The target is a Rieske domain-containing protein from Phycisphaerales.

Target sequence: MANWHPTVDENELSEDTPQAVTVEGESIVLCKVKDQVTAFINSCPHAGLPLDSGDVTDGVLTCPFHGYTFNVCTGKNTTFETDPALKQFPVRIVDGKVEVQVEE

Starting minibinder sequence: QSYRAAGEELIRLMKVLYRSLSDPEKKEDVAWSYDLYRRMMERLPGEPEERERRIRFAQLRQALKVMKELAERPNPEVERHIRRLERLLA

Modelled complex:
């Protein structure tokens, strides 16, 4: 069953600044790009290391450990197209809070 | 400021840093990054421009930050490559 979970206030997020949250034991990155919030797994598919200290430039996140890049809105790998993408999660805004939908 | 020149200097920094490290996990991280950037430079069709240039230089700047964090102790050869790369990324 997939449920919506409140996280942080929308105004805590800055443009192109990843922020980690924990939802049902999942570490998830929230990132605001062009005023839209996206959510994706806080685990690089190559080594499983966290992504939330990575640079985001023009909607592209650079993994802070080995340097692979991802489109934060689609999750697609932008270094090598055939490499694994980031798992993404549905996002909505309710009463100024960012809510993320996680399968349980 | 040439992206290829900066990428190649990063690769040289990684080689020198790898030899200077004693921690096997740090050596593995450097080796993994080296493989990524070497493969990227081999595929590089030309100098990136505009948005792609911003993204690629940001990628190199973050890689430099990571290499500096992995360095264990002062090493003049590593420091020379860091300084060269900083100039290329300026």

All structures and outcomes here are computed predictions, and none has been tested by experiment.

The first variant, R51Q+R54I, changes two arginines on the binder's helix 3. R51 lies against target D58 and hydrogen bonds to its backbone, while R54 forms a salt bridge with its side chain. When the pair is modeled, the complex is destabilized. The variant cannot be placed reliably on the target, plausibly because neither new side chain offers D58 a positive charge. The starting design remains the current lead.

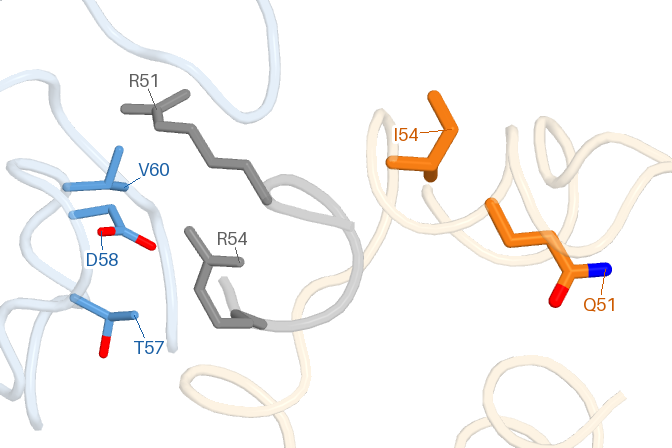
R51Q+R54I is laid onto the starting design's pose near target T57, D58 and V60, with old side chains in gray, new ones in orange and target residues in blue. Throughout, dashed lines are the polar contacts of just the one model drawn; only those that persist from model to model count as bonds in the text.

R56A trims a helix 3 arginine that hydrogen bonds to the backbone of target T78. The predicted outcome for target engagement is essentially no change. Alanine makes no lasting contact, and the binder also gives up a contact with target A47 and a bond to the D55 backbone. These interactions appear dispensable here, but the mutation is not kept.

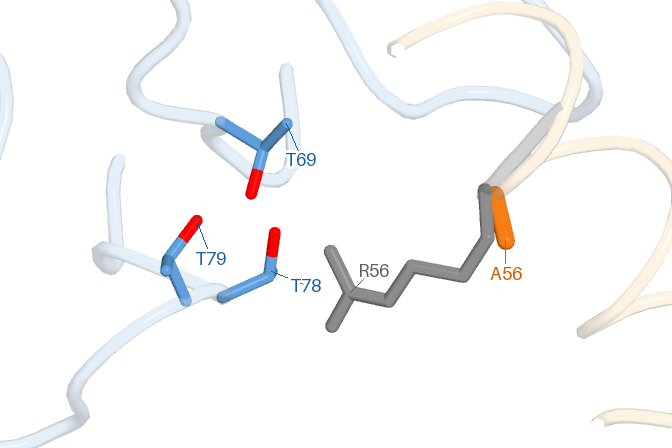
R56A is shown beside target T69, T78 and T79.

D29E+Q59F alters both contacting helices. On helix 2, D29 hydrogen bonds to target H66; on helix 3, Q59 rests against target T62 and T69 and bonds to the G67 backbone. The probable effect on binding is a severe impairment, and no dependable binding mode emerges. Phenylalanine cannot replace glutamine's hydrogen bond, and glutamate may overreach the histidine, but their effects cannot be separated.

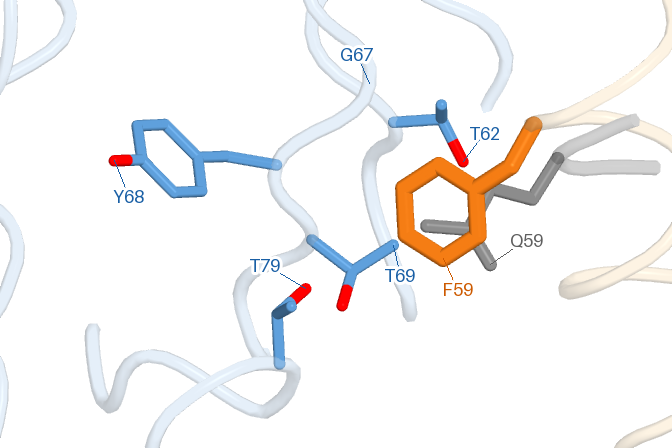
Q59F is shown among target T62, G67, Y68, T69 and T79.

L36K puts a lysine on helix 2, where leucine nestles against target G67, Y68 and F80. Predicted binding heads sharply downward, and the binder finds no settled position. A likely reason is that covering this aromatic patch would strip water from the lysine's charge without enough compensation.

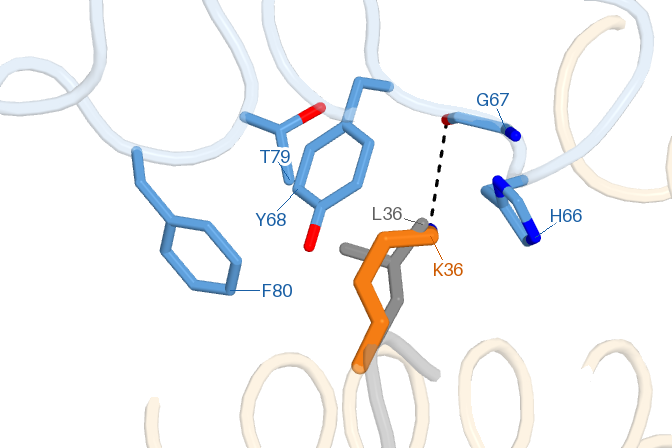
L36K is shown with target H66, G67, Y68, T79 and F80.

R51P replaces the arginine that bonds to the backbone of target D58. In the modeled complex, the result is strong destabilization, with no trustworthy docking arrangement. Proline cannot donate that hydrogen bond, and its ring restricts the backbone, so it may also disturb this part of helix 3.

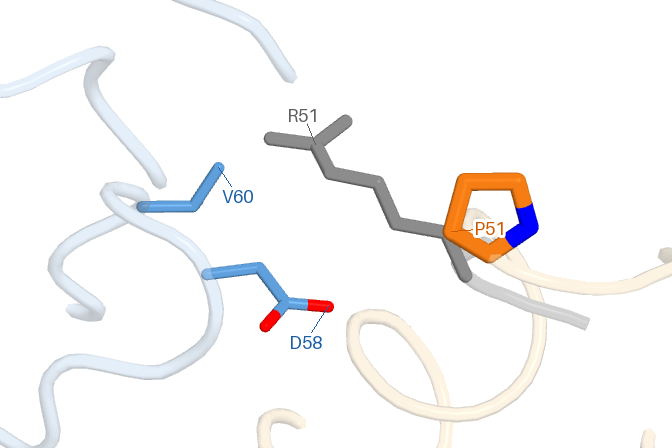
R51P is shown next to target D58 and V60.

R54E reverses the charge of the binder residue that pairs with target D58. The computed outcome is a large loss of engagement, leaving the binder's placement uncertain. Repulsion between two carboxylates is the natural inference, and it fits the milder loss seen when a neutral isoleucine occupies this position in R51Q+R54I.

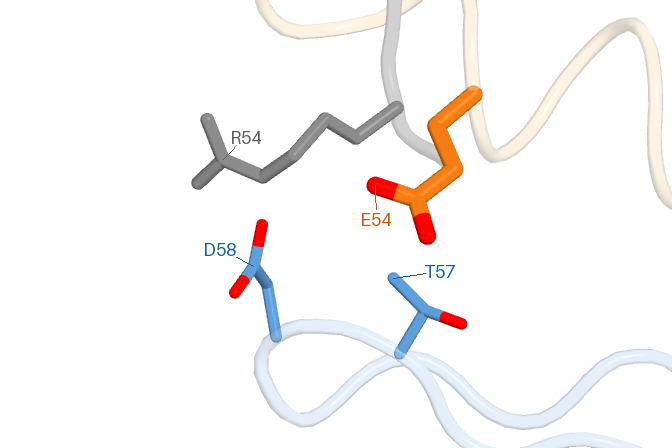
R54E is shown next to target T57 and D58.

R51F sets an aromatic ring in place of the arginine lying along target D58. A severe impairment of binding is predicted, and the new contacts cannot be read with confidence. A rigid, nonpolar group may suit this acidic loop poorly; the variant carrying a flexible, polar glutamine here suffers less, despite its second mutation.

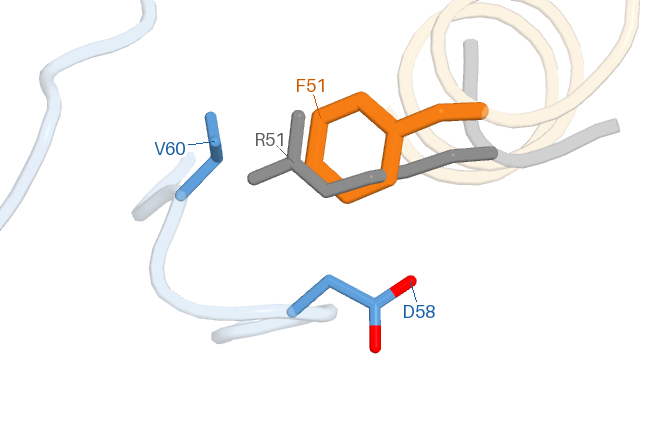
R51F is shown with target D58 and V60.

Y37Q+I55N changes a helix 2 tyrosine that grazes target H66 and G67, and a helix 3 isoleucine that meets target T57, D58 and V60. Predicted binding stays about level, so the starting design is retained. Q37 has no persistent partner, while N55 still reaches T57 and V60. New packing appears at target T57, T79 and F80, perhaps offsetting lost bonds to the D58 and G67 backbones. Binder R51 lets go of D58 here, which suggests that losing this contact does not alone explain R51P or R51F.

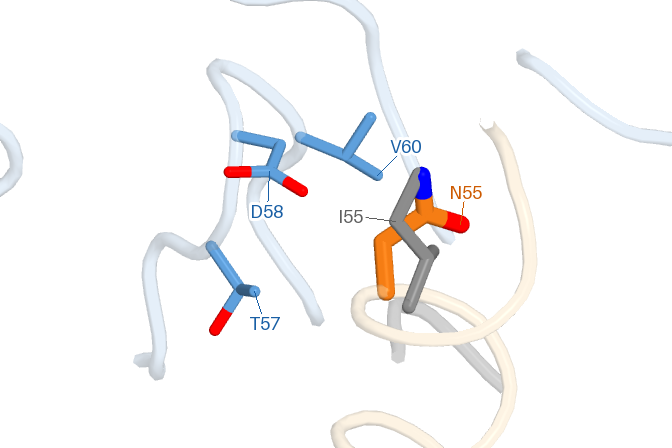
I55N is shown against target T57, D58 and V60.

L36F enlarges the leucine facing target G67, Y68 and F80. When it is modeled, the stability of the complex is largely unaffected. The ring keeps those partners and adds target T79. Helix 2 gains other contacts, including a salt bridge from R39 to target D83, while helix 3 sheds some. The patch seems to accept a larger hydrophobic group without net benefit, and the mutation is left behind.

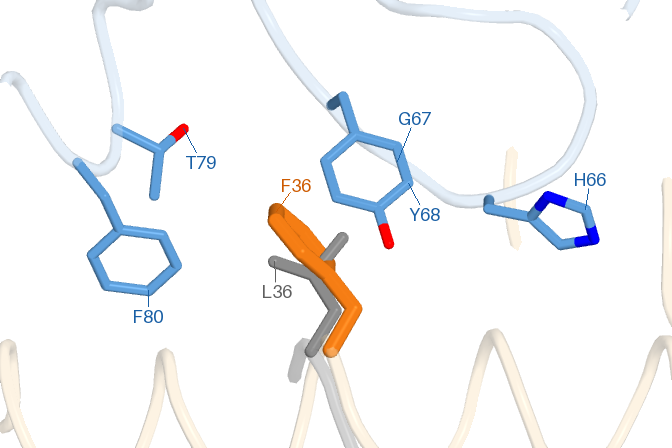
L36F is shown among target H66, G67, Y68, T79 and F80.

L36P+R43L changes that same leucine along with a helix 2 arginine that leans on target F80. The expected outcome is a loss of engagement, and no reliable complex forms. Proline within a helix breaks its backbone hydrogen bonding and could distort the binding face, although R43L may share the responsibility.

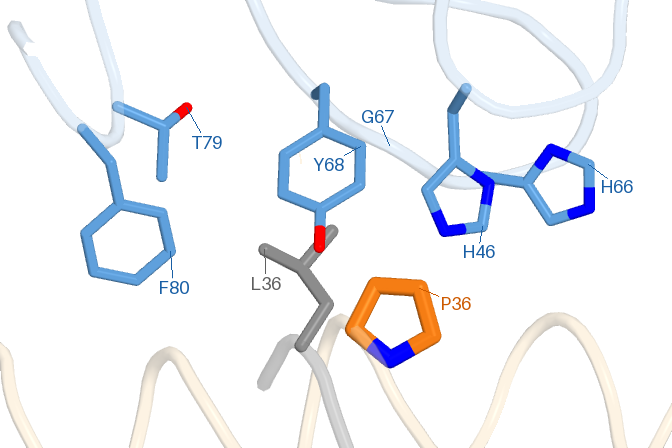
L36P is shown with target H46, H66, G67, Y68, T79 and F80.

L44Y lies in the binder loop after helix 2, where leucine has no consistent contact with the target. The probable effect on binding is an improvement. Tyrosine settles against target T79 and hydrogen bonds to its backbone, apparently because the longer side chain and its hydroxyl span a gap that leucine cannot. Binder R56 and Q59 also gain bonds to T79, and Q62 trades a backbone bond at target D55 for one at P64, while some helix 3 packing is lost. This variant becomes the current lead.

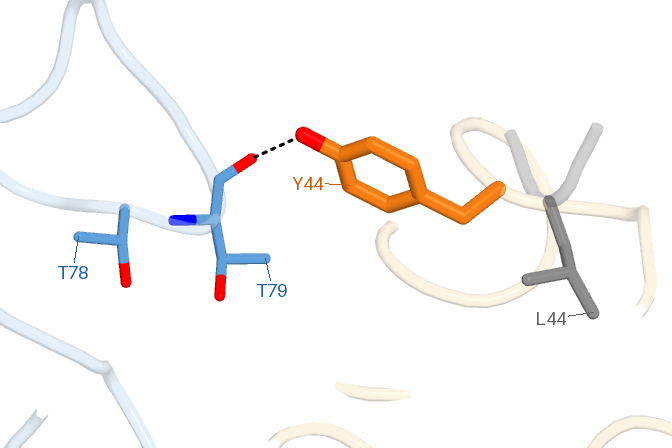
L44Y is shown beside target T78 and T79.

R43L now appears alone on the current lead, in which R43 no longer holds a steady target contact. Predicted binding moves downward. Leucine does reach target F80, but Y44's packing and the bonds from R56 and Q59, all directed at target T79, disappear. The new hydrophobic contact seems to come at the cost of a more useful network, and R43 stays.

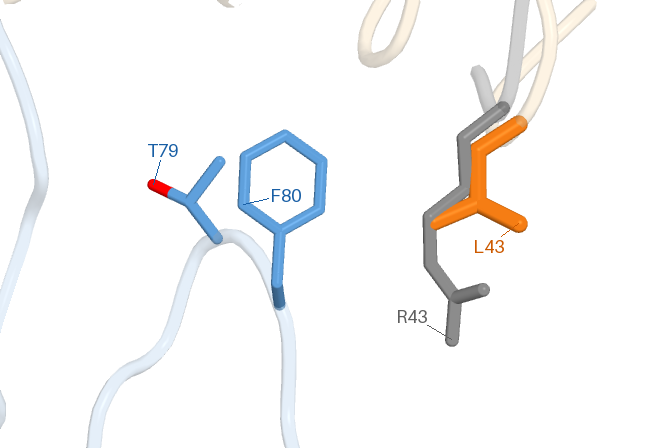
R43L is shown beside target T79 and F80.

D29A removes a helix 2 carboxylate that only brushes target H66 in the current lead. The modeled complex is greatly destabilized. Alanine brushes H66 too, while bonds to target T79 and P64 and a contact with F65 vanish elsewhere. The local contacts do not explain so large a drop, though the aspartate's charge may help orient the binder.

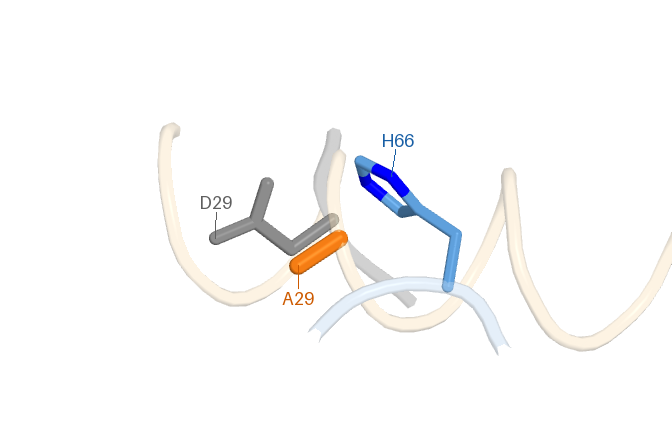
D29A is shown near target H66.

Y37W puts a bulkier ring where the binder's tyrosine skims target H66 and G67. The predicted outcome for engagement is a heavy loss. Tryptophan finds no stable partner, binder R51 leaves target D58, and Y44 stops packing against target T79, although I55 gains contacts. Since the smaller glutamine is tolerated in Y37Q+I55N, the added bulk may be shifting how the helices sit.

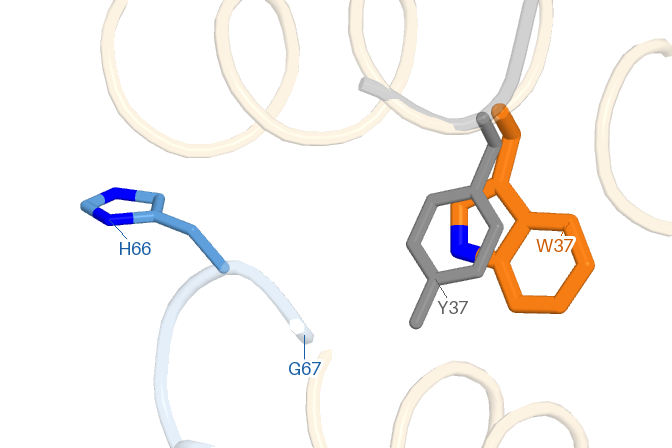
Y37W is shown near target H66 and G67.

R19D+W32E introduces two acidic residues. R19, on helix 1, has no regular target partner; W32, on helix 2, lies against target H46 and H66 and hydrogen bonds to Y68. Predicted binding moves upward, and both mutations join the current lead. E32 gives up H46 but touches H66 and Y68 and preserves the Y68 bond, while D19 stays out of contact. A carboxylate may suit these polar rings better than tryptophan does, but the shift in overall charge could also matter, so neither mutation earns the credit alone.

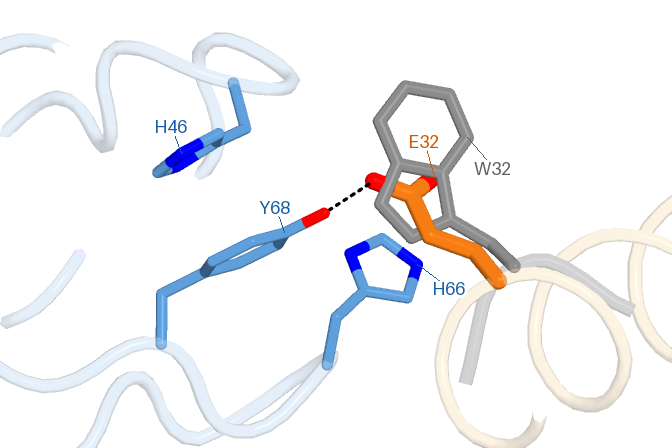
W32E is shown with target H46, H66 and Y68.

Q62L swaps a helix 3 glutamine, which rests on target T62 and P64, for a nonpolar residue of similar size. When it is modeled, the complex is strongly destabilized. Leucine keeps both neighbors, but binder Y44 loses its packing and R56 its bond at target T79. Glutamine's amide bonds to the nearby target backbone in other designs in this series, so the site probably needs polarity as well as shape. Q62 is retained.

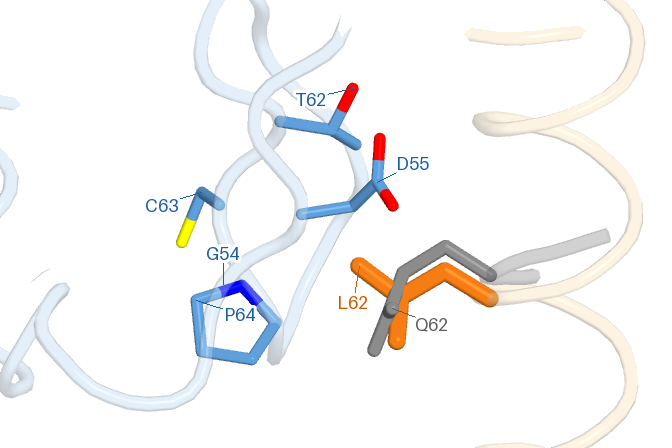
Q62L is shown among target G54, D55, T62, C63 and P64.

L36M gives the binder an unbranched side chain where leucine meets target G67, Y68 and F80. The computed outcome is improved engagement, and the mutation is kept. Methionine touches the same residues, and binder R39 gains a salt bridge to target D83. That bridge also appears with L36F, on the starting design, without a net gain, so it is unlikely to be the whole explanation. Methionine's flexibility may let it fit the aromatic patch more comfortably.

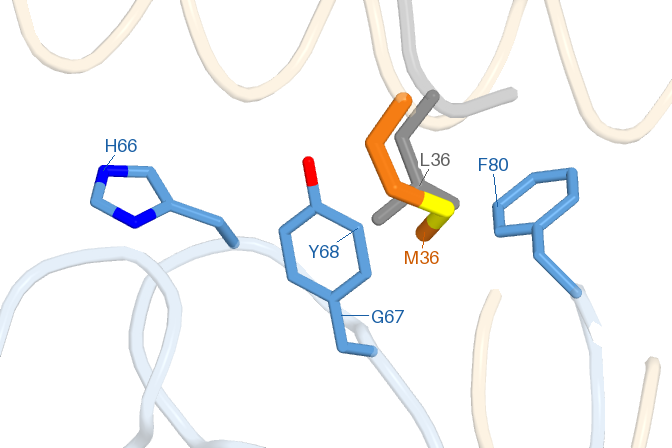
L36M is shown against target H66, G67, Y68 and F80.

The best design overall carries R19D+W32E+L36M+L44Y. It has a confidently modeled interface and is predicted to bind far better than the starting design.

Final sequence: QSYRAAGEELIRLMKVLYDSLSDPEKKEDVAESYDMYRRMMERYPGEPEERERRIRFAQLRQALKVMKELAERPNPEVERHIRRLERLLA

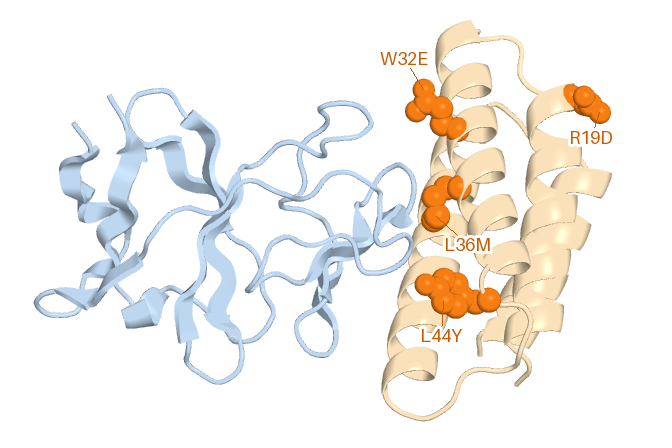
The whole final complex is shown with the target in pale blue, the binder in pale orange and the side chains that differ from the start as orange spheres.

For this target, the predictions favor a hydrophobic contact surrounded by polar ones. On helix 2, binder position 36 covers target G67, Y68 and F80 and does best with methionine, with leucine and phenylalanine also workable. Acidic D29 and E32 hydrogen bond to target H66, though E32 is supported only together with D19, and R39 pairs with target D83. A tyrosine at loop position 44 joins R56 and Q59 around target T79. On helix 3, arginines at 51 and 54 suit target D58, and glutamines at 59 and 62 supply hydrogen bonds to the target backbone.

The predictions disfavor lysine at binder position 36, alanine at 29, an acid at 54, proline or phenylalanine at 51, tryptophan at 37, and leucine at 43 or 62. Proline at 36 and phenylalanine at 59 are suspect too, although each appears only alongside another mutation. Added hydrophobic surface is not expected to pay when it displaces a polar partner or loosens the contacts around target T79.